# Mutating a nanobody against an eL8-family domain

The surface this nanobody covers is mostly helical, with hydrophobic side chains lying among polar and charged ones. It belongs to a Selenomonadaceae protein containing a ribosomal protein eL8/eL30/eS12/Gadd45 domain. None of these binders was made or assayed, so structures and binding effects alike are predictions.

Target: MNEQKIFNLLGMAQRAGRIASGDFAVTKAVEGKKARLLLVAKDASEETRKRYRQLAAKAKIELFYLGDRELLGHCIGKDFRAVAAVLDAGFANAIAKHCRSDSDTGVD

Starting nanobody: QLQLVESGGGLVQAGGSLRLSCTASGSPFIMGWFRQGPGKEREFVAVIEWDSGDSYYVDSVKGRFTISRDNAKNTLYLQMNSLKSEDTAVYYCAAALFSRNRLNIYWGKGTRVTVSS

Predicted structure:
């Protein structure tokens, strides 16, 4: 895997209107059954990581840890972001494929 | 500064075909086509990962459009078959480049596609 490829895919997905980021938007996307994949910054608090693991498990959505809050925010044109959701199956499958092949983005 | 130049737009009858081209001044990791129809938001059409050739499409164009690239010419293509009036839009070439912790999105000027019924 190459985190650079994942960040570029996230940036393109953001421009395609296929990313929700931040707690409120991501929670709404999961509850509305629009979220296809969750990404959580590796430096997110234990509380935040637990919350999104539980949310993803309940909704049966894959979750990966990726980068840090700065990198995750910046790759989608934002400041700091602890969480993002991919809202499109195509982008989600592409990103998940790269996440599964990379030990640096591992799944808890 | 990545520069993107589109060509190949035009007027075509429904059911027809067009091939769009986009020449890039560099080698981005991911490129794509977006379009903006009259009174609509810009939407993604297709995206390709440059090194693998893996591609992803919006549902409305699957089976009709094919994205591809030619590494030797740094050129991105969109083959559009079975065109419908709803495909009428300005088509934009785009590339995403995340480096030095900053996302840069590069856009071409767009090429107009008009599908007449």
């Amino acid at each position: 895997m190459n985190e650079q490829k994942i960040f570029n895919l996230l940036g393109m997905a953001q421009r395609a209107g296929r990313i929700a980021s931040g707690d409120f938007a991501v929670t709404k996307a999961v509850e509305g059954k629009k979220a296809r994949l969750l990404l959580v910054a590796k430096d997110a608090s234990e509380e935040t990581r637990k919350r999104y693991r539980q949310l993803a498990a309940k909704a049966k959505i894959e979750l990966f840890y990726l980068g840090d809050r700065e990198l995750l925010g910046h790759c989608i044109g934002k400041d700091f972001r602890a969480v993002a959701a991919v809202l499109d199956a195509g982008f989600a499958n592409a990103i998940a494929k790269h996440c599964r092949s990379d030990s640096d983005t591992g799944v808890d | 500064q990545l520069q993107l130049v589109e060509s190949g737009g035009g007027l075509v009858q429904a059911g027809g075909s067009l091939r769009l081209s986009c020449t890039a001044s560099g080698s981005p990791f991911i490129m794509g086509w977006f379009r903006q129809g009259p009174g609509k938001e810009r939407e993604f059409v297709a995206v390709i990962e440059w090194d693998s050739g893996d591609s992803y499409y919006v549902d409305s164009v699957k089976g009709r459009f094919t994205i591809s690239r030619d590494n030797a010419k740094n050129t991105l293509y969109l083959q559009m078959n079975s065109l419908k009036s709803e495909d009428t839009a300005v088509y934009y070439c785009a590339a995403a480049l995340f480096s030095r912790n900053r996302l840069n999105i590069y856009w071409g000027k767009g090429t107009r596609v008009t599908v007449s019924s």

Numbering runs sequentially along each chain, without an antibody scheme. Every mutation is in the binder, and each mutant is built from and compared with the best design so far.

## Alanine 94 to histidine, asparagine 101 to proline

Q: Ala94 touches target Met12, and the Asn101 backbone hydrogen-bonds to target His74. Do histidine and proline, respectively, strengthen binding?

A: No, predicted binding roughly matches the start, and neither is kept. Pro101 preserves the backbone bond. His94 adds target Arg15, but binder Ala96 and Trp107 lose contacts, perhaps offsetting this.

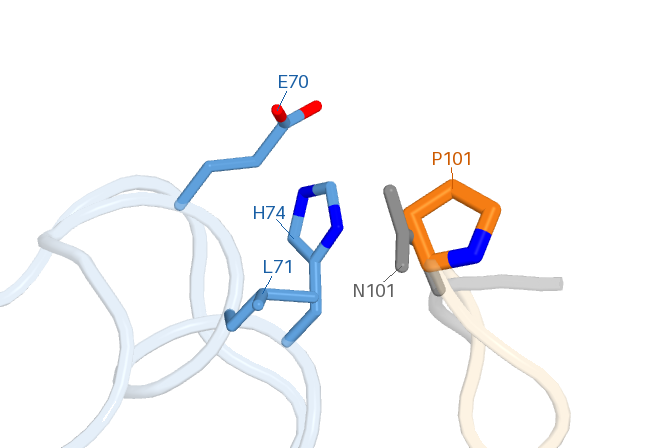
Asparagine 101 (old side chain, gray) to proline (new, orange), with target Glu70, Leu71 and His74 (blue). These views use one predicted model apiece and draw its polar contacts as dashes; the text counts only contacts that most of the models share.

## Phenylalanine 98 to threonine

Q: Phe98 nestles against target Phe7, Leu71, His74 and Cys75, while its backbone bonds to target Gln4 and Asn8. Does a threonine mutant retain, exceed or fall short of the starting binding?

A: It is predicted to fall short. Thr98 keeps the backbone bonds and adds a hydrogen bond to target Asn8, which apparently cannot replace the ring's lost packing.

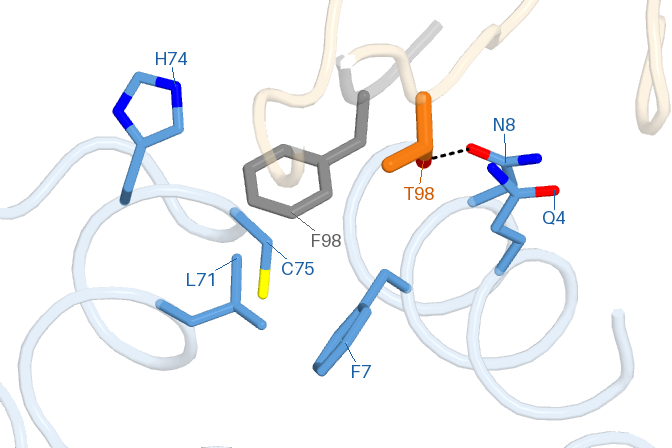
Phenylalanine 98 to threonine, with target Phe7, Asn8, Leu71, His74 and Cys75.

## Phenylalanine 29 to histidine, asparagine 101 to serine

Q: Phe29 rests on target Gln4 and Asn8, and Asn101 bonds to target His74. With histidine and serine in their places, would binding suffer?

A: No, modelled binding holds about steady, and the start remains the best design so far. His29 only grazes its neighbors, suggesting that this phenylalanine is dispensable. Ser101 keeps the backbone bond.

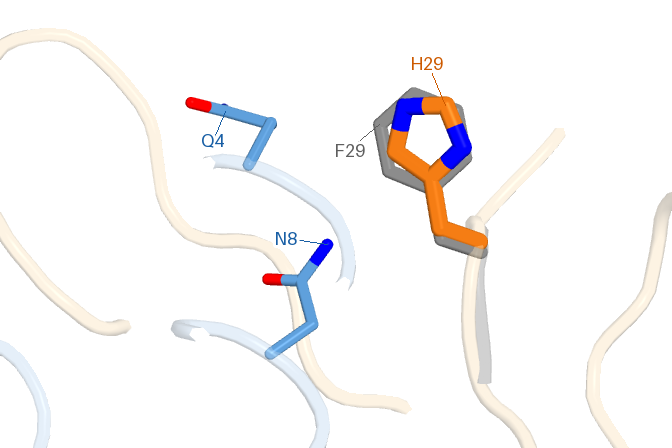
Phenylalanine 29 to histidine, with target Gln4 and Asn8.

## Glutamate 49 to methionine, alanine 95 to isoleucine

Q: Glu49 hydrogen-bonds to target His98, and Ala95 brushes target Met12. Should methionine at 49 with isoleucine at 95 enhance or reduce affinity?

A: The pair is expected to reduce it. Met49 lies against target Leu9 and His98 without the hydrogen bond, while Ile95 gains no contact. The missing bond is a plausible cause, though neither mutation is tried alone.

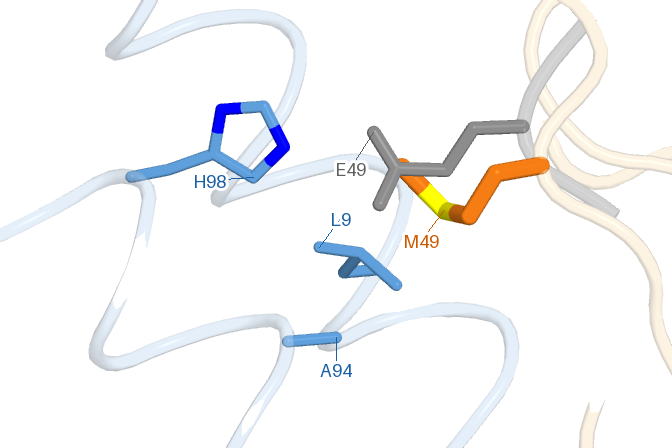
Glutamate 49 to methionine, with target Leu9, Ala94 and His98.

## Phenylalanine 29 to asparagine

Q: Phe29 leans on two polar target residues, Gln4 and Asn8. With asparagine here, is binding tightened or loosened?

A: Tightened, in the prediction, and the mutation is carried forward. Asn29 hydrogen-bonds to target Asn8, and binder Ile30, Ala96 and Asn101 gain contacts with target Lys5, Asn8 and Glu70, respectively. A small amide probably suits this polar spot better than a ring.

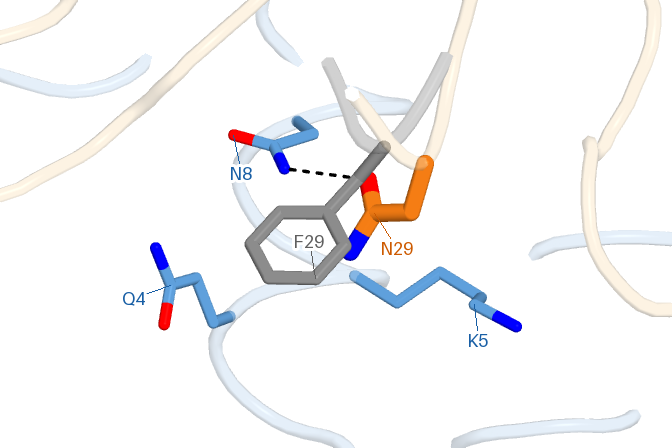
Phenylalanine 29 to asparagine, with target Gln4, Lys5 and Asn8.

## Aspartate 54 to glutamine

Q: Asp54 forms a salt bridge with target Lys97. Does glutamine bring stronger binding?

A: No, computed binding weakens. Gln54 finds no lasting partner, probably because it lacks the negative charge that attracts the lysine.

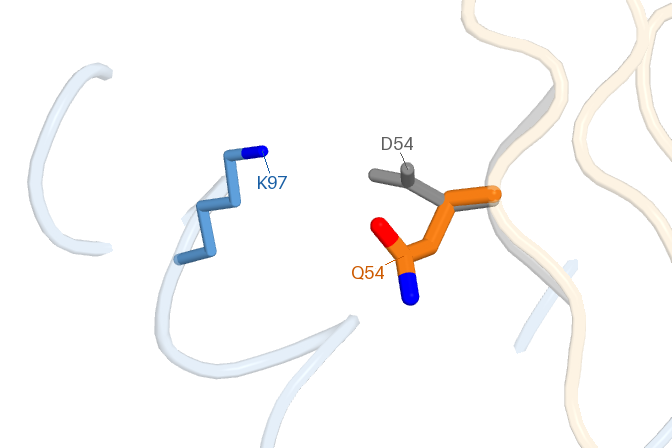
Aspartate 54 to glutamine, with target Lys97.

## Phenylalanine 98 to isoleucine

Q: Phe98 contacts target Phe7, Leu71, His74 and Cys75. Does the isoleucine mutant match, exceed or fall short of the best design so far?

A: Its predicted binding falls far short. Ile98 touches only target Gln4 and Asn8, losing the ring's contacts and both backbone bonds. Hydrophobicity alone seems insufficient without the ring's shape and reach.

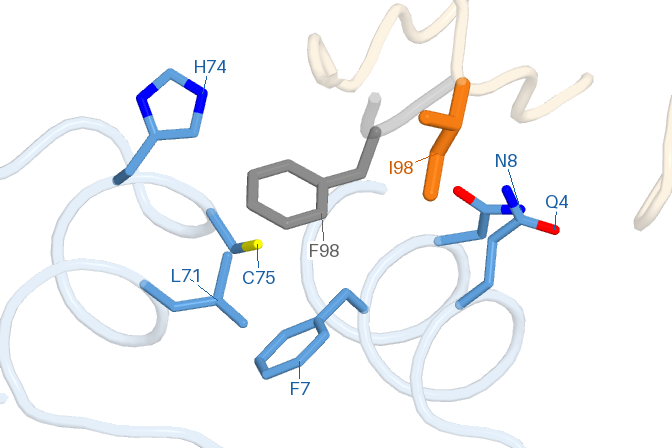
Phenylalanine 98 to isoleucine, with target Gln4, Phe7, Asn8, Leu71, His74 and Cys75.

## Serine 99 to glutamine

Q: Ser99 hardly reaches target Gln4. If it became glutamine, would binding suffer?

A: No, it is predicted to stay about level, and the mutation is not kept. Gln99 makes equally faint contact, so this side chain probably contributes little.

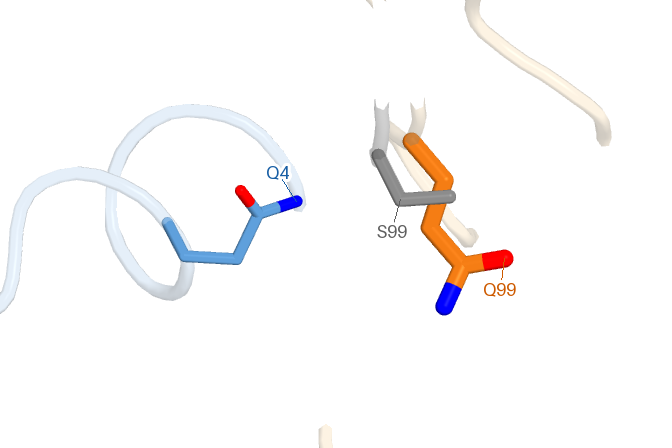
Serine 99 to glutamine, with target Gln4.

## Asparagine 29 to glutamate, aspartate 51 to tryptophan

Q: Asn29 bonds to target Asn8, and Asp51 pairs with target Lys5. Are glutamate at 29 and tryptophan at 51 together affinity-enhancing or affinity-reducing?

A: They are expected to be reducing. Glu29 touches target Lys5 but gives up the hydrogen bond, and Trp51 loses the salt bridge without a stable replacement. Either loss could be responsible.

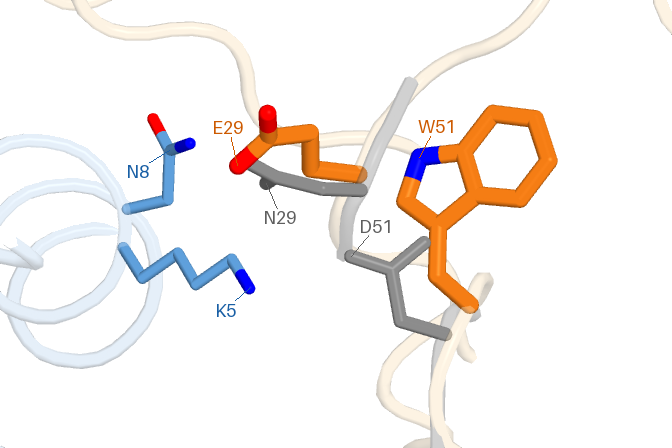
Asparagine 29 to glutamate and aspartate 51 to tryptophan, with target Lys5 and Asn8.

## Phenylalanine 98 to glutamine

Q: Phe98 covers the patch around target Phe7 and Leu71. Does glutamine tighten or loosen binding?

A: It loosens modelled binding greatly. Gln98 hydrogen-bonds to target Gln4 but loses the patch and both backbone bonds. A flexible amide appears to be a poor substitute for the ring.

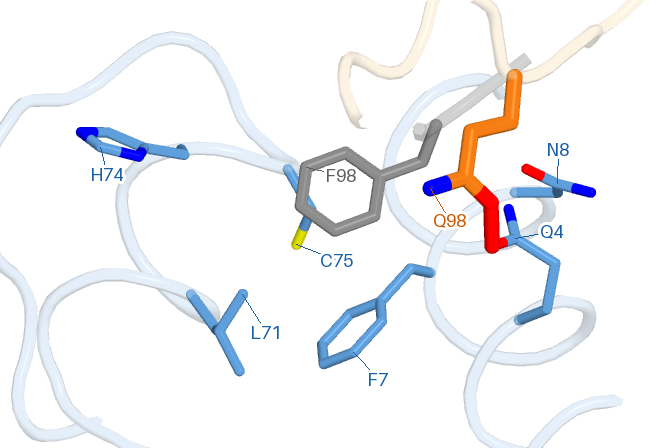
Phenylalanine 98 to glutamine, with target Gln4, Phe7, Leu71, His74 and Cys75.

## Phenylalanine 98 to asparagine

Q: Phe98 reaches from target Phe7 across to target His74 and Cys75. Does asparagine give stronger binding?

A: No, predicted binding weakens. Asn98 touches target Gln4 and bonds to target Asn8, but is probably too short and polar to cover the patch.

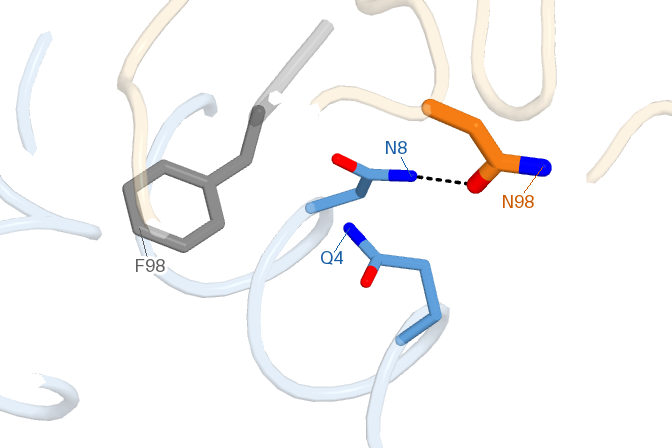
Phenylalanine 98 to asparagine, with target Gln4 and Asn8 and the old binder overlaid on the new pose.

## Leucine 103 to threonine, asparagine 104 to threonine

Q: Leu103 sits against target Gly11 and Cys75, while Asn104 has no regular partner. Does the double threonine mutant match, exceed or fall short of the best design so far?

A: It exceeds it in predicted binding, and both mutations are kept. Thr103 hydrogen-bonds to target Asn8 and the backbone of target Phe7, while still touching target Cys75. Thr104 remains unengaged. The new bonds may explain the gain, but this mutant cannot separate the two mutations.

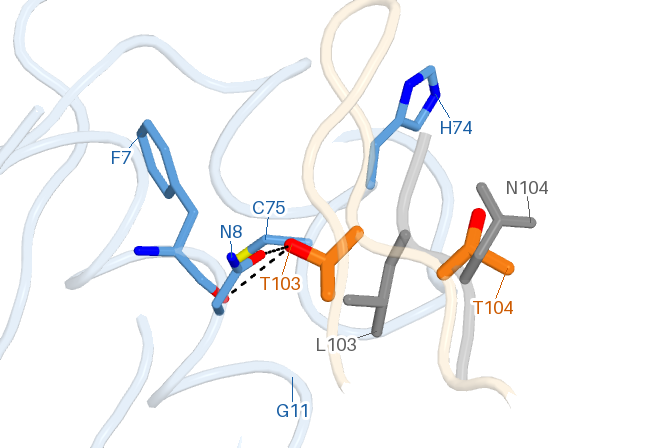
Leucine 103 and asparagine 104 to threonine, with target Phe7, Asn8, Gly11 and Cys75.

## Asparagine 101 to aspartate, threonine 103 to serine

Q: Asn101 now touches target Leu71, and Thr103 bonds to target Phe7 and Asn8. With aspartate and serine, respectively, would binding suffer?

A: Yes, computed binding suffers. Neither new residue holds a contact. Serine retains a hydroxyl but may need threonine's methyl group to position it, and the aspartate could also contribute to the loss.

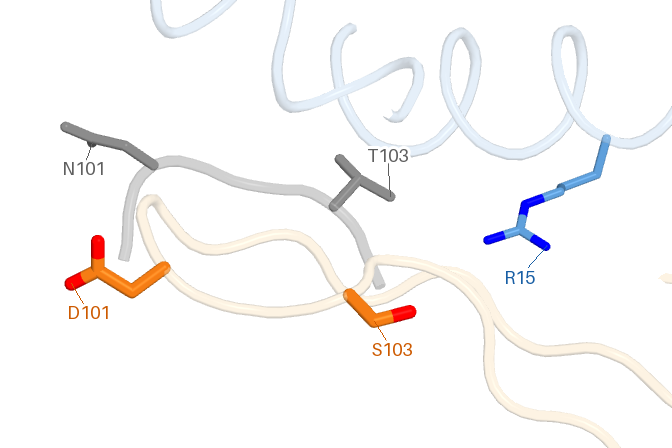
Asparagine 101 to aspartate and threonine 103 to serine, with target Arg15 and the old binder overlaid on the new pose.

## Threonine 103 to alanine

Q: Thr103 engages target Phe7, Asn8 and Cys75. Should alanine enhance or reduce affinity?

A: It is expected to reduce it. Ala103 merely skims target Phe7, Gly11 and Cys75, and binder Ala96 loses its backbone bond to target Asn8. This single mutation supports a role for threonine, probably through both hydrogen bonding and packing.

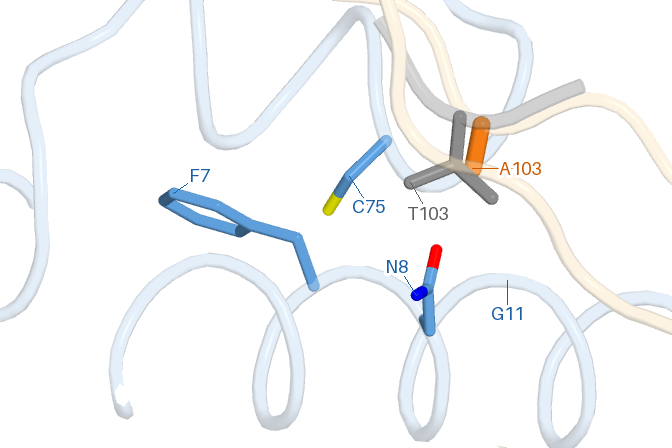
Threonine 103 to alanine, with target Phe7, Asn8, Gly11 and Cys75.

## Asparagine 101 to arginine

Q: Asn101 rests against target Leu71. With arginine, is binding tightened or loosened?

A: Tightened, by the look of the model, and the mutation is kept. Arg101 preserves that contact and forms salt bridges with target Asp68 and Glu70. Its length and positive charge likely supply what proline, serine and aspartate cannot.

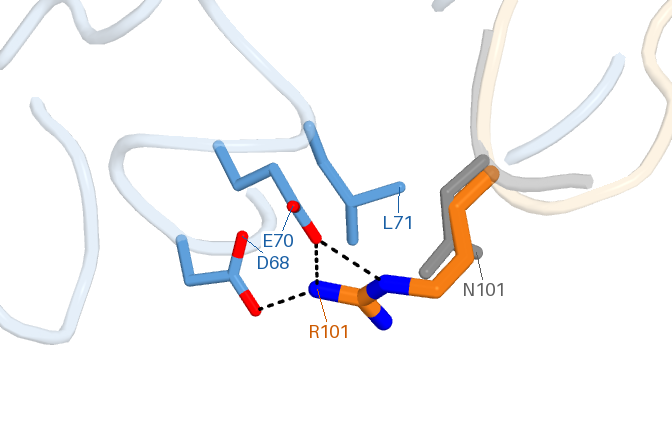
Asparagine 101 to arginine, with target Asp68, Glu70 and Leu71.

## Arginine 102 to lysine, isoleucine 105 to phenylalanine

Q: Arg102 hydrogen-bonds to target His74, and Ile105 fits against target Gly11, Met12 and Arg15. Do lysine and phenylalanine, respectively, strengthen binding?

A: No, predicted binding weakens sharply. Lys102 loses the hydrogen bond, and Phe105 no longer contacts target Gly11. The lost bond, the bulkier ring or both may be the cause.

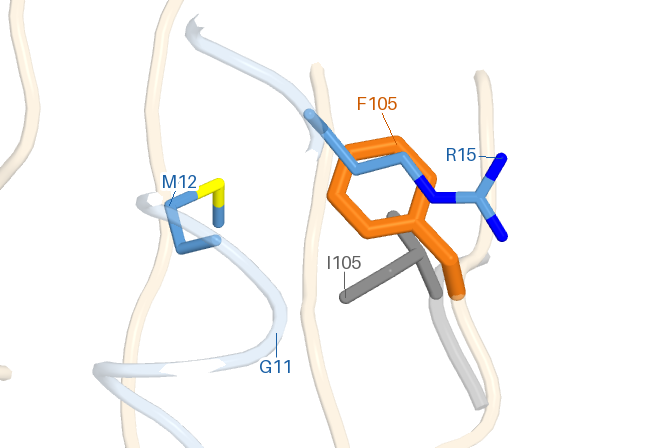
Isoleucine 105 to phenylalanine, with target Gly11, Met12 and Arg15.

## What this target wants from a binder

The best design overall combines phenylalanine 29 to asparagine, asparagine 101 to arginine, leucine 103 to threonine and asparagine 104 to threonine. It is predicted to bind far better than the start, with a confidently modelled interface.

Final nanobody: QLQLVESGGGLVQAGGSLRLSCTASGSPNIMGWFRQGPGKEREFVAVIEWDSGDSYYVDSVKGRFTISRDNAKNTLYLQMNSLKSEDTAVYYCAAALFSRRRTTIYWGKGTRVTVSS

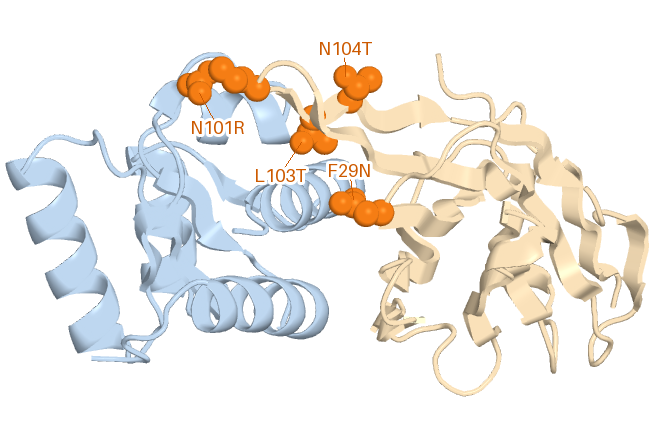
The final complex, with the target pale blue, the binder pale orange and the mutated side chains as orange spheres.

The predictions favor phenylalanine at binder position 98, against target Phe7 and Leu71, and small hydrogen-bonding side chains around target Asn8, namely binder Asn29 and Thr103. They also favor complementary charges: binder Arg101 facing target Asp68 and Glu70, and binder Asp54 facing target Lys97.

Double mutants suggest, less firmly, keeping binder Glu49, Asp51, Arg102 and Ile105. Binder Ile30, Phe34 and Phe44 provide hydrophobic cover around target Met12 and Phe91, though they are never varied here. Above all, the predictions argue against replacing the ring at 98 with a polar or branched side chain, removing the charge at 54, or trimming the threonine at 103.